The target is a DUF2190 family protein from Aurantimonadaceae, and the sequence used may be a single domain of it. The binding site consists mostly of loops and adjoining strands, and the binder is an antibody Fv. All structures and binding outcomes here come from computational prediction, not from measurement.

Target sequence: MRDFSRDIKAEQALAPAIRVGSATGGGVDRLGFEALTFAIHAGDWTDGTHTVSADHSDDGTTWESIPADQIIGAFPVVSAVGAENTITMVGYIGDRRYVRAKSTVTGSPVTGAAIGISVLLGRAHSRPVAA

Starting design: VH: QVQLQQSGAELVKPGASVKLSCKASGYDFTKFGMYWVKQRPGQGLEWIGEIYPSRDKTNFNEKFKSKATLTVDKSSSTAYMQLSSLTSEDSAVYYCTRLAPPDYWGQGTLVTVSA VL: DIQMTQSPASLSVSVGETVTITCRASENVGDQFAWYQQKQGKSPQLLVYAADDLADGVPSRFSGSGSGTQYSLKINSLQSEDFGSYYCQHDLKGSITFGGGTKLEIK

A model of the two together, with the target as the first chain:
Amino acid sequence: MRDFSRDIKAEQALAPAIRVGSATGGGVDRLGFEALTFAIHAGDWTDGTHTVSADHSDDGTTWESIPADQIIGAFPVVSAVGAENTITMVGYIGDRRYVRAKSTVTGSPVTGAAIGISVLLGRAHSRPVAA
Amino acid sequence: QVQLQQSGAELVKPGASVKLSCKASGYDFTKFGMYWVKQRPGQGLEWIGEIYPSRDKTNFNEKFKSKATLTVDKSSSTAYMQLSSLTSEDSAVYYCTRLAPPDYWGQGTLVTVSA
Amino acid sequence: DIQMTQSPASLSVSVGETVTITCRASENVGDQFAWYQQKQGKSPQLLVYAADDLADGVPSRFSGSGSGTQYSLKINSLQSEDFGSYYCQHDLKGSITFGGGTKLEIK
Repeated sequence: MRDFSRDIKAEQALAPAIRVGSATGGGVDRLGFEALTFAIHAGDWTDGTHTVSADHSDDGTTWESIPADQIIGAFPVVSAVGAENTITMVGYIGDRRYVRAKSTVTGSPVTGAAIGISVLLGRAHSRPVAA
Repeated sequence: QVQLQQSGAELVKPGASVKLSCKASGYDFTKFGMYWVKQRPGQGLEWIGEIYPSRDKTNFNEKFKSKATLTVDKSSSTAYMQLSSLTSEDSAVYYCTRLAPPDYWGQGTLVTVSA
Repeated sequence: DIQMTQSPASLSVSVGETVTITCRASENVGDQFAWYQQKQGKSPQLLVYAADDLADGVPSRFSGSGSGTQYSLKINSLQSEDFGSYYCQHDLKGSITFGGGTKLEIK
């Protein structure tokens, strides 16, 4: 297989931005897909503690934190040089229809960090013939 | 088992300087920032500044920029705060704290400035 | 200069009561808002971050709410271990301010 761009759908969960404050992304609807992965892109980091987390929802309006036992991997904390310019993949094995990503900033960053988050959706419900 | 162990109480004279320490254990010191907070007796909390050990980067509350100096020693996992030109206004408990949920705090160091 | 006006300054209540503490910011602080608890003789501890997210290990009887300039901390069914001081805090870009505190005394 040389390409899988037609096998996945990417949604912007948290718009890429240089962040000095907390942000909550919009809801991402997984309808029609069985697999969901967060892709957390950290660019340059200078200061601040940037804690990534996610919520899930049945209706897209009432949100709860995703329990740790429904996560594959770990959401990053971007607070050091070793965390900058990385991509972290975090799987979601829960069954809720909507997810959203969050970046919580603590401390008093002046410059902050570049953070963006995508949701990658796979295993479309109408795809079983391809697998 | 994350612990922040602060140095003992200080009794100092006006005009002097003091250097407080905060020794971290139970985690990788270079992966998190360290914050410093002041609490005068019977009063609330004031944010002094923060330091990020991996980059040796500091940020300050403007009120404390000329009062406090923040440094780290990565080999001993210890953060330091030096307070200069002490006055009675500097008499307080000083806390170090690790940035991120969950937070971890040192036990505090009492500084008393007395003639 | 974002000012944080916290009320009440002190409160005496009985175990089992519901308590609400309020904090008003002088300008919109959005989700850059937190609540801390400090028990007598102890260090502060984070209770709520991002306005309404409970820190790990905080009992569900605590809840944070609000947005913009008006925020509340609610304690349902107060327990004896809940006495102490409570502080609101914002951390909007380059400016960090704590509220004046609320001393919660158990009758």

Numbering runs sequentially along each chain. At the start, heavy-chain CDR-H2 sits against target Trp45 to Gly48, Ala80, Val81 and Glu84. Both chains meet target Gly107 and Ser108, and the light chain also reaches target Val20, Gly21, Lys102 and Thr104. Each step is compared with the incumbent, the best design so far.

## Step 1

The heavy chain receives G33H, Y52E and A100H. Tyr52 packs against target Trp45, Asp47 and Gly48, hydrogen-bonding to the Gly48 backbone. Gly33 and Ala100 both graze target Thr49. Predicted binding is much weaker, and no reliable pose emerges. Glutamate may be repelled by target Asp47, and the histidines may crowd the interface.

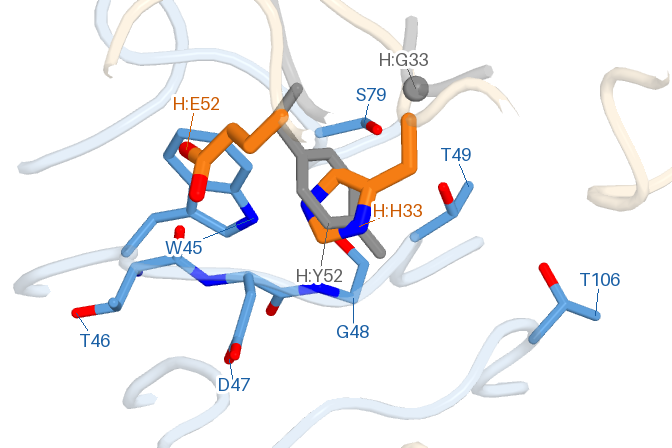
Heavy-chain Y52E and G33H overlaid on the earlier pose near target Trp45, Asp47 and Thr49, with old side chains gray, new ones orange and target residues blue. Each close-up shows one of several predicted models, with close polar atoms joined by dashes; the discussion ignores those that don't recur across predictions.

## Step 2

Heavy-chain L99Q replaces a leucine that brushes target Thr49 and Thr106, and light-chain I96T an isoleucine resting on target Gly107 and Ser108. The result is a predicted loss. The Fv adopts a different pose, with Gln99 just reaching target Arg97 and Thr96 making no lasting contact. The original placement may depend on nonpolar side chains at one or both positions.

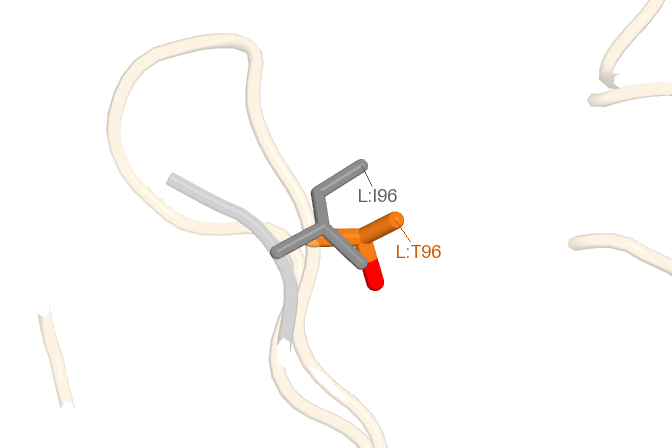
Light-chain I96T, with the old binder overlaid on the new pose.

## Step 3

Heavy-chain K31A accompanies light-chain Y49P and D91R. Lys31 lightly touches target Ser79 and Ala80, the framework residue Tyr49 lies against target Thr104, and Asp91 skims target Val105 to Gly107. This variant is expected to be a far weaker binder and has no dependable pose. Proline may distort the framework, while arginine adds bulk and reverses a charge.

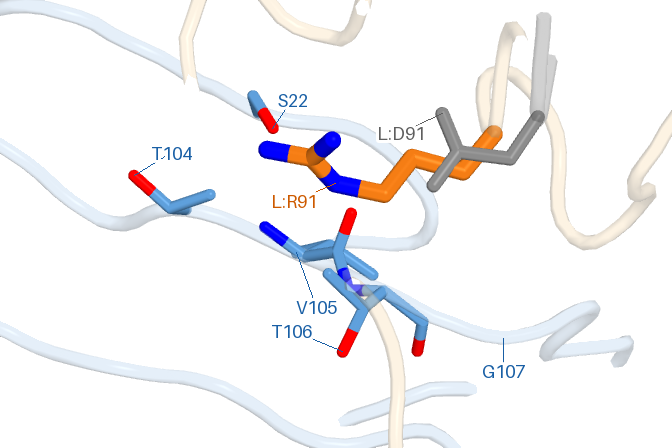
Light-chain D91R overlaid on the earlier pose near target Val105, Thr106 and Gly107.

## Step 4

Heavy-chain K31S shortens the lysine beside target Ser79 and Ala80, and light-chain I96M alters the residue on target Gly107 and Ser108. Predicted binding is essentially unchanged, so the incumbent stays. Ser31 makes only glancing contacts, and Met96 packs against Gly107 alone. Heavy-chain Pro101 gains packing on target Thr51, perhaps offset by light-chain Asp53 approaching the like-charged target Asp55.

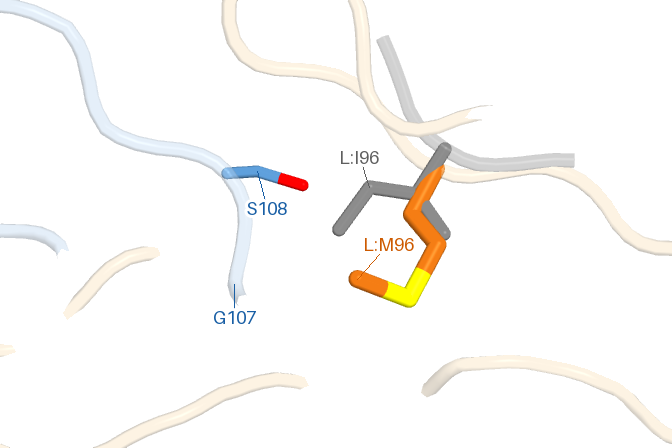
Light-chain I96M with target Gly107 and Ser108.

## Step 5

Heavy-chain K31L and G33N join light-chain D91V. Lys31 and Gly33 make marginal contact with target Ser79, as Asp91 does with target Val105 to Gly107. A large predicted loss follows, with no trustworthy pose. Position 33 may lack room for a side chain, or valine may suit the polar backbone of the target loop poorly.

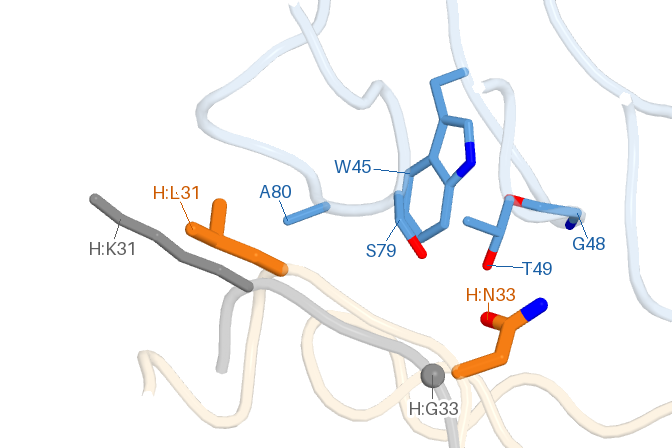
Heavy-chain K31L and G33N overlaid on the earlier pose near target Thr49, Ser79 and Ala80.

## Step 6

The substitutions are heavy-chain S54N and R55L and light-chain D31E. Ser54 hydrogen-bonds to the backbone of target Val81. Arg55 bonds to the target Trp45 backbone and forms a salt bridge with target Glu84, while Asp31 grazes target Ser22 and Thr24. Predicted binding is far weaker, and the placement is uncertain. Leucine can make neither of the arginine's polar interactions, a likely contributor.

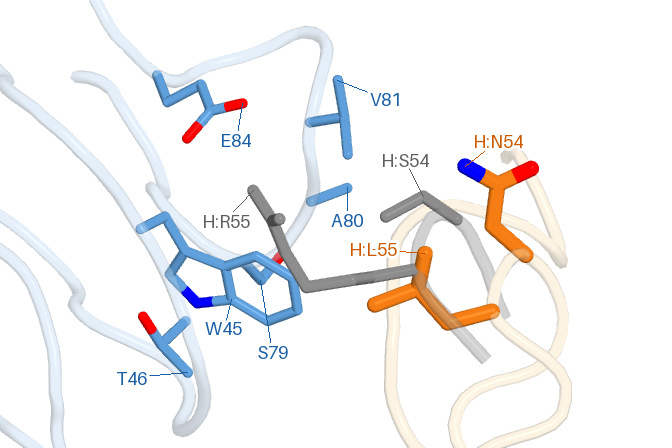
Heavy-chain R55L and S54N with target Trp45, Val81 and Glu84.

## Step 7

Heavy-chain F32Y and P101I are combined with light-chain S95T. Phe32 rests on target Val77, Pro101 brushes target Thr51 and Thr106, and Ser95 has no persistent contact. The variant is expected to bind much more weakly, and no firm pose is found. The contacts do not explain a loss this large.

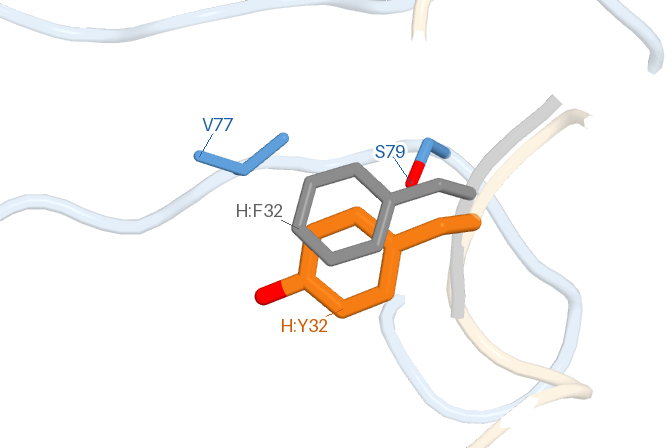
Heavy-chain F32Y with target Val77 and Ser79.

## Step 8

The heavy chain takes K31R, G33D and A100W. Lys31 and Gly33 skim target Ser79, and Ala100 skims target Thr49, Thr51 and Thr106. The predicted loss is large, leaving no credible pose. As in step 1, two small residues grow together, suggesting limited space around target Thr49.

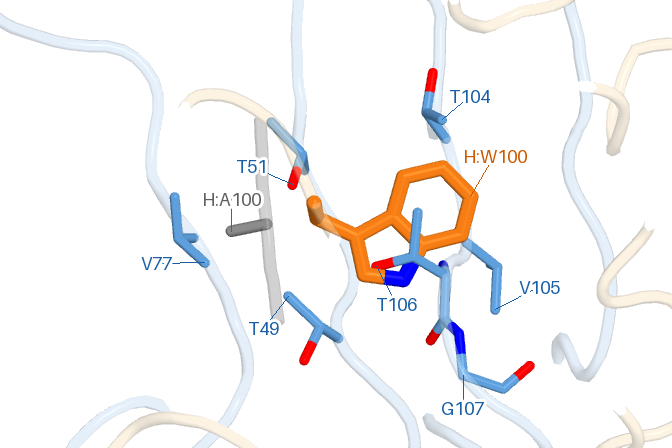
Heavy-chain A100W overlaid on the earlier pose near target Thr49, Thr51 and Thr106.

## Step 9

Heavy-chain Y52F removes the hydroxyl from the tyrosine bonded to target Gly48. In the same chain, L99Y and A100Y replace residues lightly touching target Thr49 and Thr106. Predicted binding is much weaker, without a settled pose. The missing hydroxyl, the two added rings or both could be responsible.

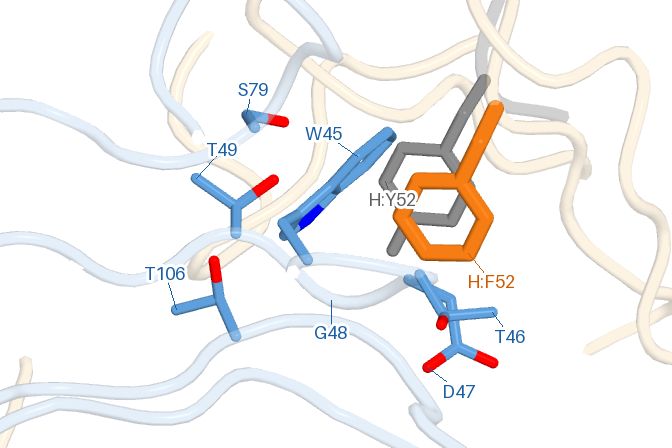
Heavy-chain Y52F overlaid on the earlier pose near target Trp45, Asp47 and Gly48.

## Step 10

Heavy-chain F32Y and G33R come with light-chain Y49A. Phe32 packs against target Val77, Gly33 grazes target Thr49 and Ser79, and Tyr49 covers target Thr104. A far weaker binder is expected, and its pose is unresolved. Every Gly33 replacement so far accompanies a large predicted loss, consistent with crowding, although alanine also gives up the ring against Thr104.

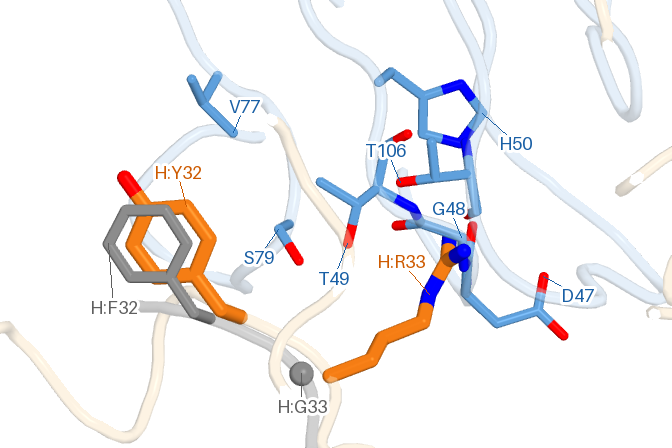
Heavy-chain G33R and F32Y overlaid on the earlier pose near target Thr49, Val77 and Ser79.

## Step 11

This step makes heavy-chain F32Y, E50F and Y52H. Phe32 contacts target Val77, Glu50 hydrogen-bonds to both the side chain and backbone of target Ser108, and Tyr52 lies across target Trp45, Asp47 and Gly48. Predicted binding is weaker.

Tyr32 adds packing on target Thr49, but Phe50 makes no stable contact. His52 keeps Trp45 and bonds to the backbone of target Ser79 instead of Gly48, while heavy-chain Ser54 loses target Ala80 and Val81. Disruption of the CDR-H2 contacts probably accounts for the loss.

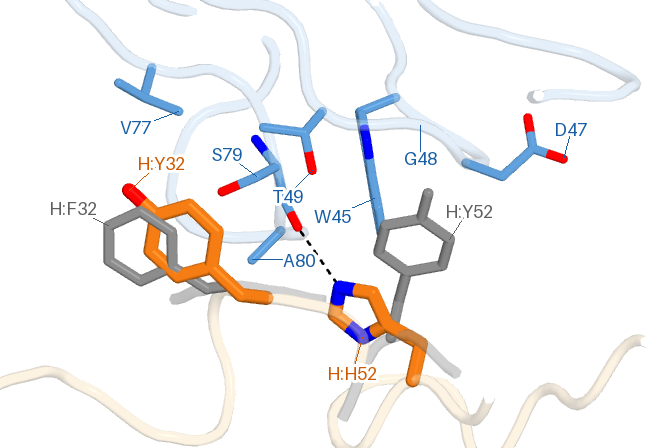
Heavy-chain Y52H and F32Y with target Trp45, Gly48, Thr49 and Val77.

## Step 12

Heavy-chain F32Y, at the contact with target Val77, is paired with heavy-chain L99I, where leucine brushes target Thr49 and Thr106. The outcome is a predicted gain, and this variant becomes the incumbent.

Tyr32 stays on Val77, and the Ile99 backbone hydrogen-bonds to Thr106. The light-chain Asp91 backbone gains a bond to target Ser108, while heavy-chain Asn59 loses one to target Asp47. Branched isoleucine may position CDR-H3 better, but neither substitution is tested alone. Tyr32 is evidently tolerated, so the earlier losses that include it probably involve the accompanying changes.

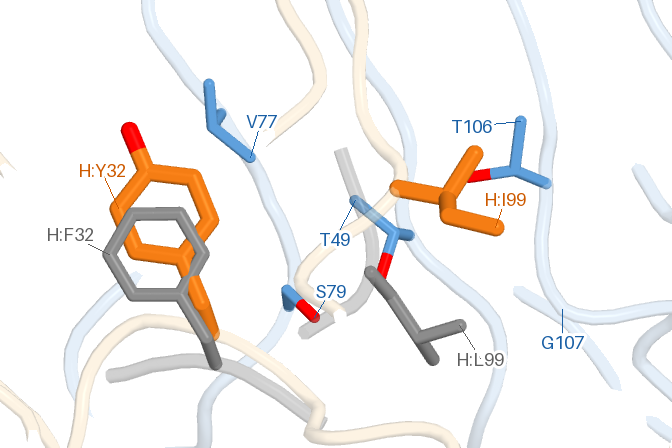
Heavy-chain F32Y and L99I with target Thr49, Val77 and Thr106.

## Step 13

Heavy-chain Y32F and Y35F are made with light-chain D91N. Tyr32 sits on target Val77, and Tyr35 hydrogen-bonds to target Thr106 and packs against target Gly107. Asp91 now bonds to the Gly107 backbone and to target Ser108. Predicted binding is far weaker, with no reliable placement. Losing two hydroxyls and a charge may undo the polar network, though their separate effects are unknown.

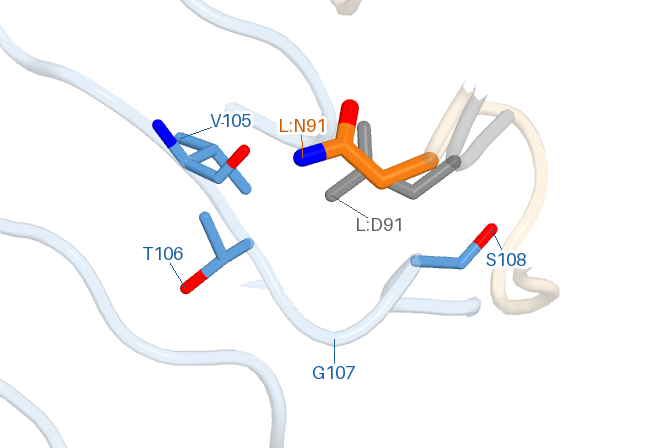
Light-chain D91N overlaid on the earlier pose near target Thr106, Gly107 and Ser108.

## Step 14

Heavy-chain K31S is combined with light-chain D31L and S95Y. Lys31 grazes target Ser79 and Ala80, Asp31 grazes target Ser22, and the Ser95 backbone bonds to target Ser108. The variant is expected to be a stronger binder, and all three substitutions carry forward.

Leu31 packs against target Ser22 and Ala23, whereas Ser31 and Tyr95 reproduce their predecessors' contacts. A nonpolar side chain covering these small loop residues is a plausible source of the gain, though it is not isolated.

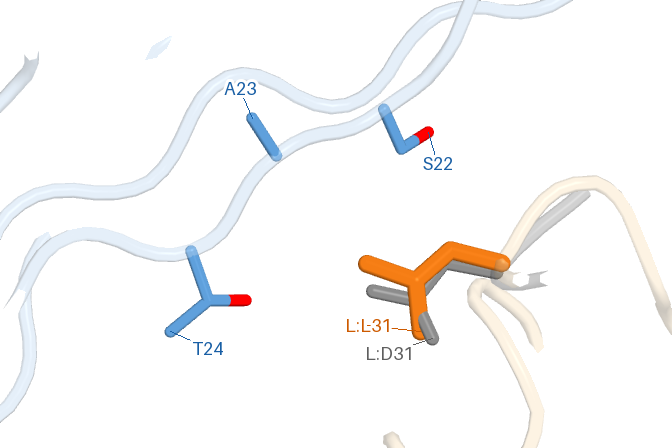
Light-chain D31L with target Ser22, Ala23 and Thr24.

## Step 15

Heavy-chain S31Q and Y52V accompany light-chain L31G. Ser31 skims target Ser79 and Ala80, Tyr52 holds its contacts with target Trp45, Asp47 and Gly48, and Leu31 covers target Ser22 and Ala23. The result is a large predicted loss with no dependable pose. Valine and glycine probably remove packing from two separate patches at once.

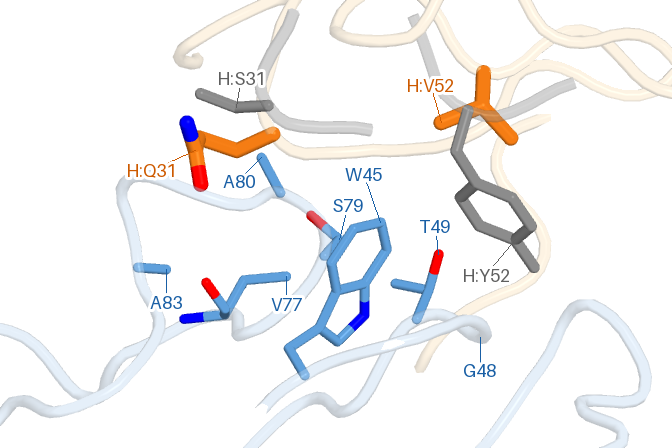
Heavy-chain Y52V and S31Q overlaid on the earlier pose near target Trp45, Gly48 and Ser79.

## Step 16

Heavy-chain A100S, P101V and P102E alter CDR-H3. In the incumbent, Ala100 packs against target Thr49 and Pro101 against target Thr104, while Pro102 has no lasting contact. Predicted binding is stronger, and the substitutions are kept.

Val101 packs against target Thr51, Ser100 brushes target Thr49 and Thr106, and Glu102 makes no steady contact. Elsewhere in the heavy chain, Tyr32 gains packing on Thr49, and the Ile99 and Ser31 backbones bond to target Thr49 and Ser79, respectively. Heavy-chain Gly33 loses a bond to Ser79, and Tyr35 and Glu50 no longer pack against target Gly107. Removing two prolines may let the loop settle against the threonine-rich strands.

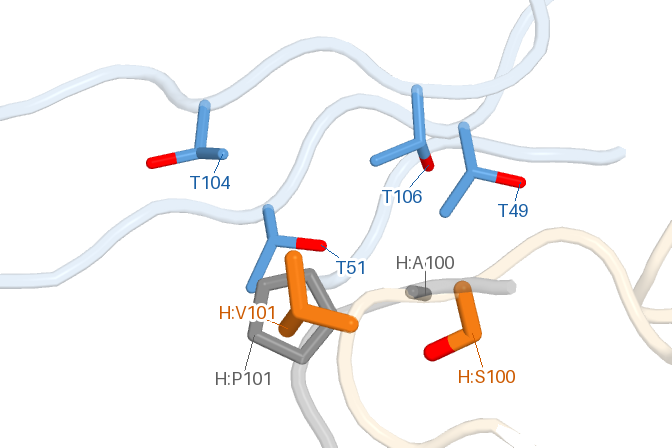
Heavy-chain P101V and A100S with target Thr49, Thr51, Thr104 and Thr106.

## What the target asks of a binder

The step 16 design is the best overall, with a confidently modelled interface and much stronger predicted binding than the start. It carries heavy-chain K31S, F32Y, L99I, A100S, P101V and P102E, and light-chain D31L and S95Y.

Final design: VH: QVQLQQSGAELVKPGASVKLSCKASGYDFTSYGMYWVKQRPGQGLEWIGEIYPSRDKTNFNEKFKSKATLTVDKSSSTAYMQLSSLTSEDSAVYYCTRISVEDYWGQGTLVTVSA VL: DIQMTQSPASLSVSVGETVTITCRASENVGLQFAWYQQKQGKSPQLLVYAADDLADGVPSRFSGSGSGTQYSLKINSLQSEDFGSYYCQHDLKGYITFGGGTKLEIK

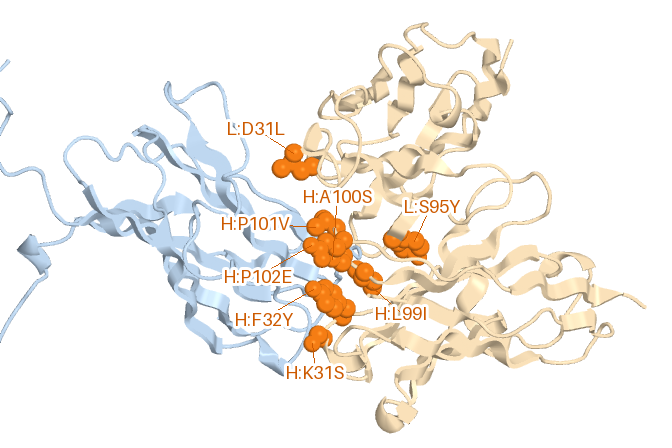
The whole final complex, with the target pale blue, the binder pale orange and side chains that differ from the start as orange spheres.

Because substitutions always come in groups, preferences at single positions are inferences. In the heavy chain, the predictions favor an intact CDR-H2: Tyr52 against target Trp45 to Gly48, Ser54 bonded to target Val81, and positively charged Arg55 and Lys57 opposite target Glu84 and Asp47. They also favor an aromatic ring at 32 over target Val77, branched nonpolar residues at 99 and 101 against target Thr106 and Thr51, and small residues at 33 and 100.

In the light chain, they favor nonpolar Leu31 on target Ser22 and Ala23, polar Gln32 bonded to target Ser22 and Val105, aromatic Tyr49 on target Thr104, and acidic Asp53 opposite target Lys102. CDR-L3 holds target Gly107 and Ser108 through Asp91, several backbone hydrogen bonds and a nonpolar residue at 96.

The changes to avoid, according to these predictions, are any side chain at heavy-chain 33, a ring at heavy-chain 100, and replacement of heavy-chain Tyr52 or Arg55 or of light-chain Tyr49 or Asp91.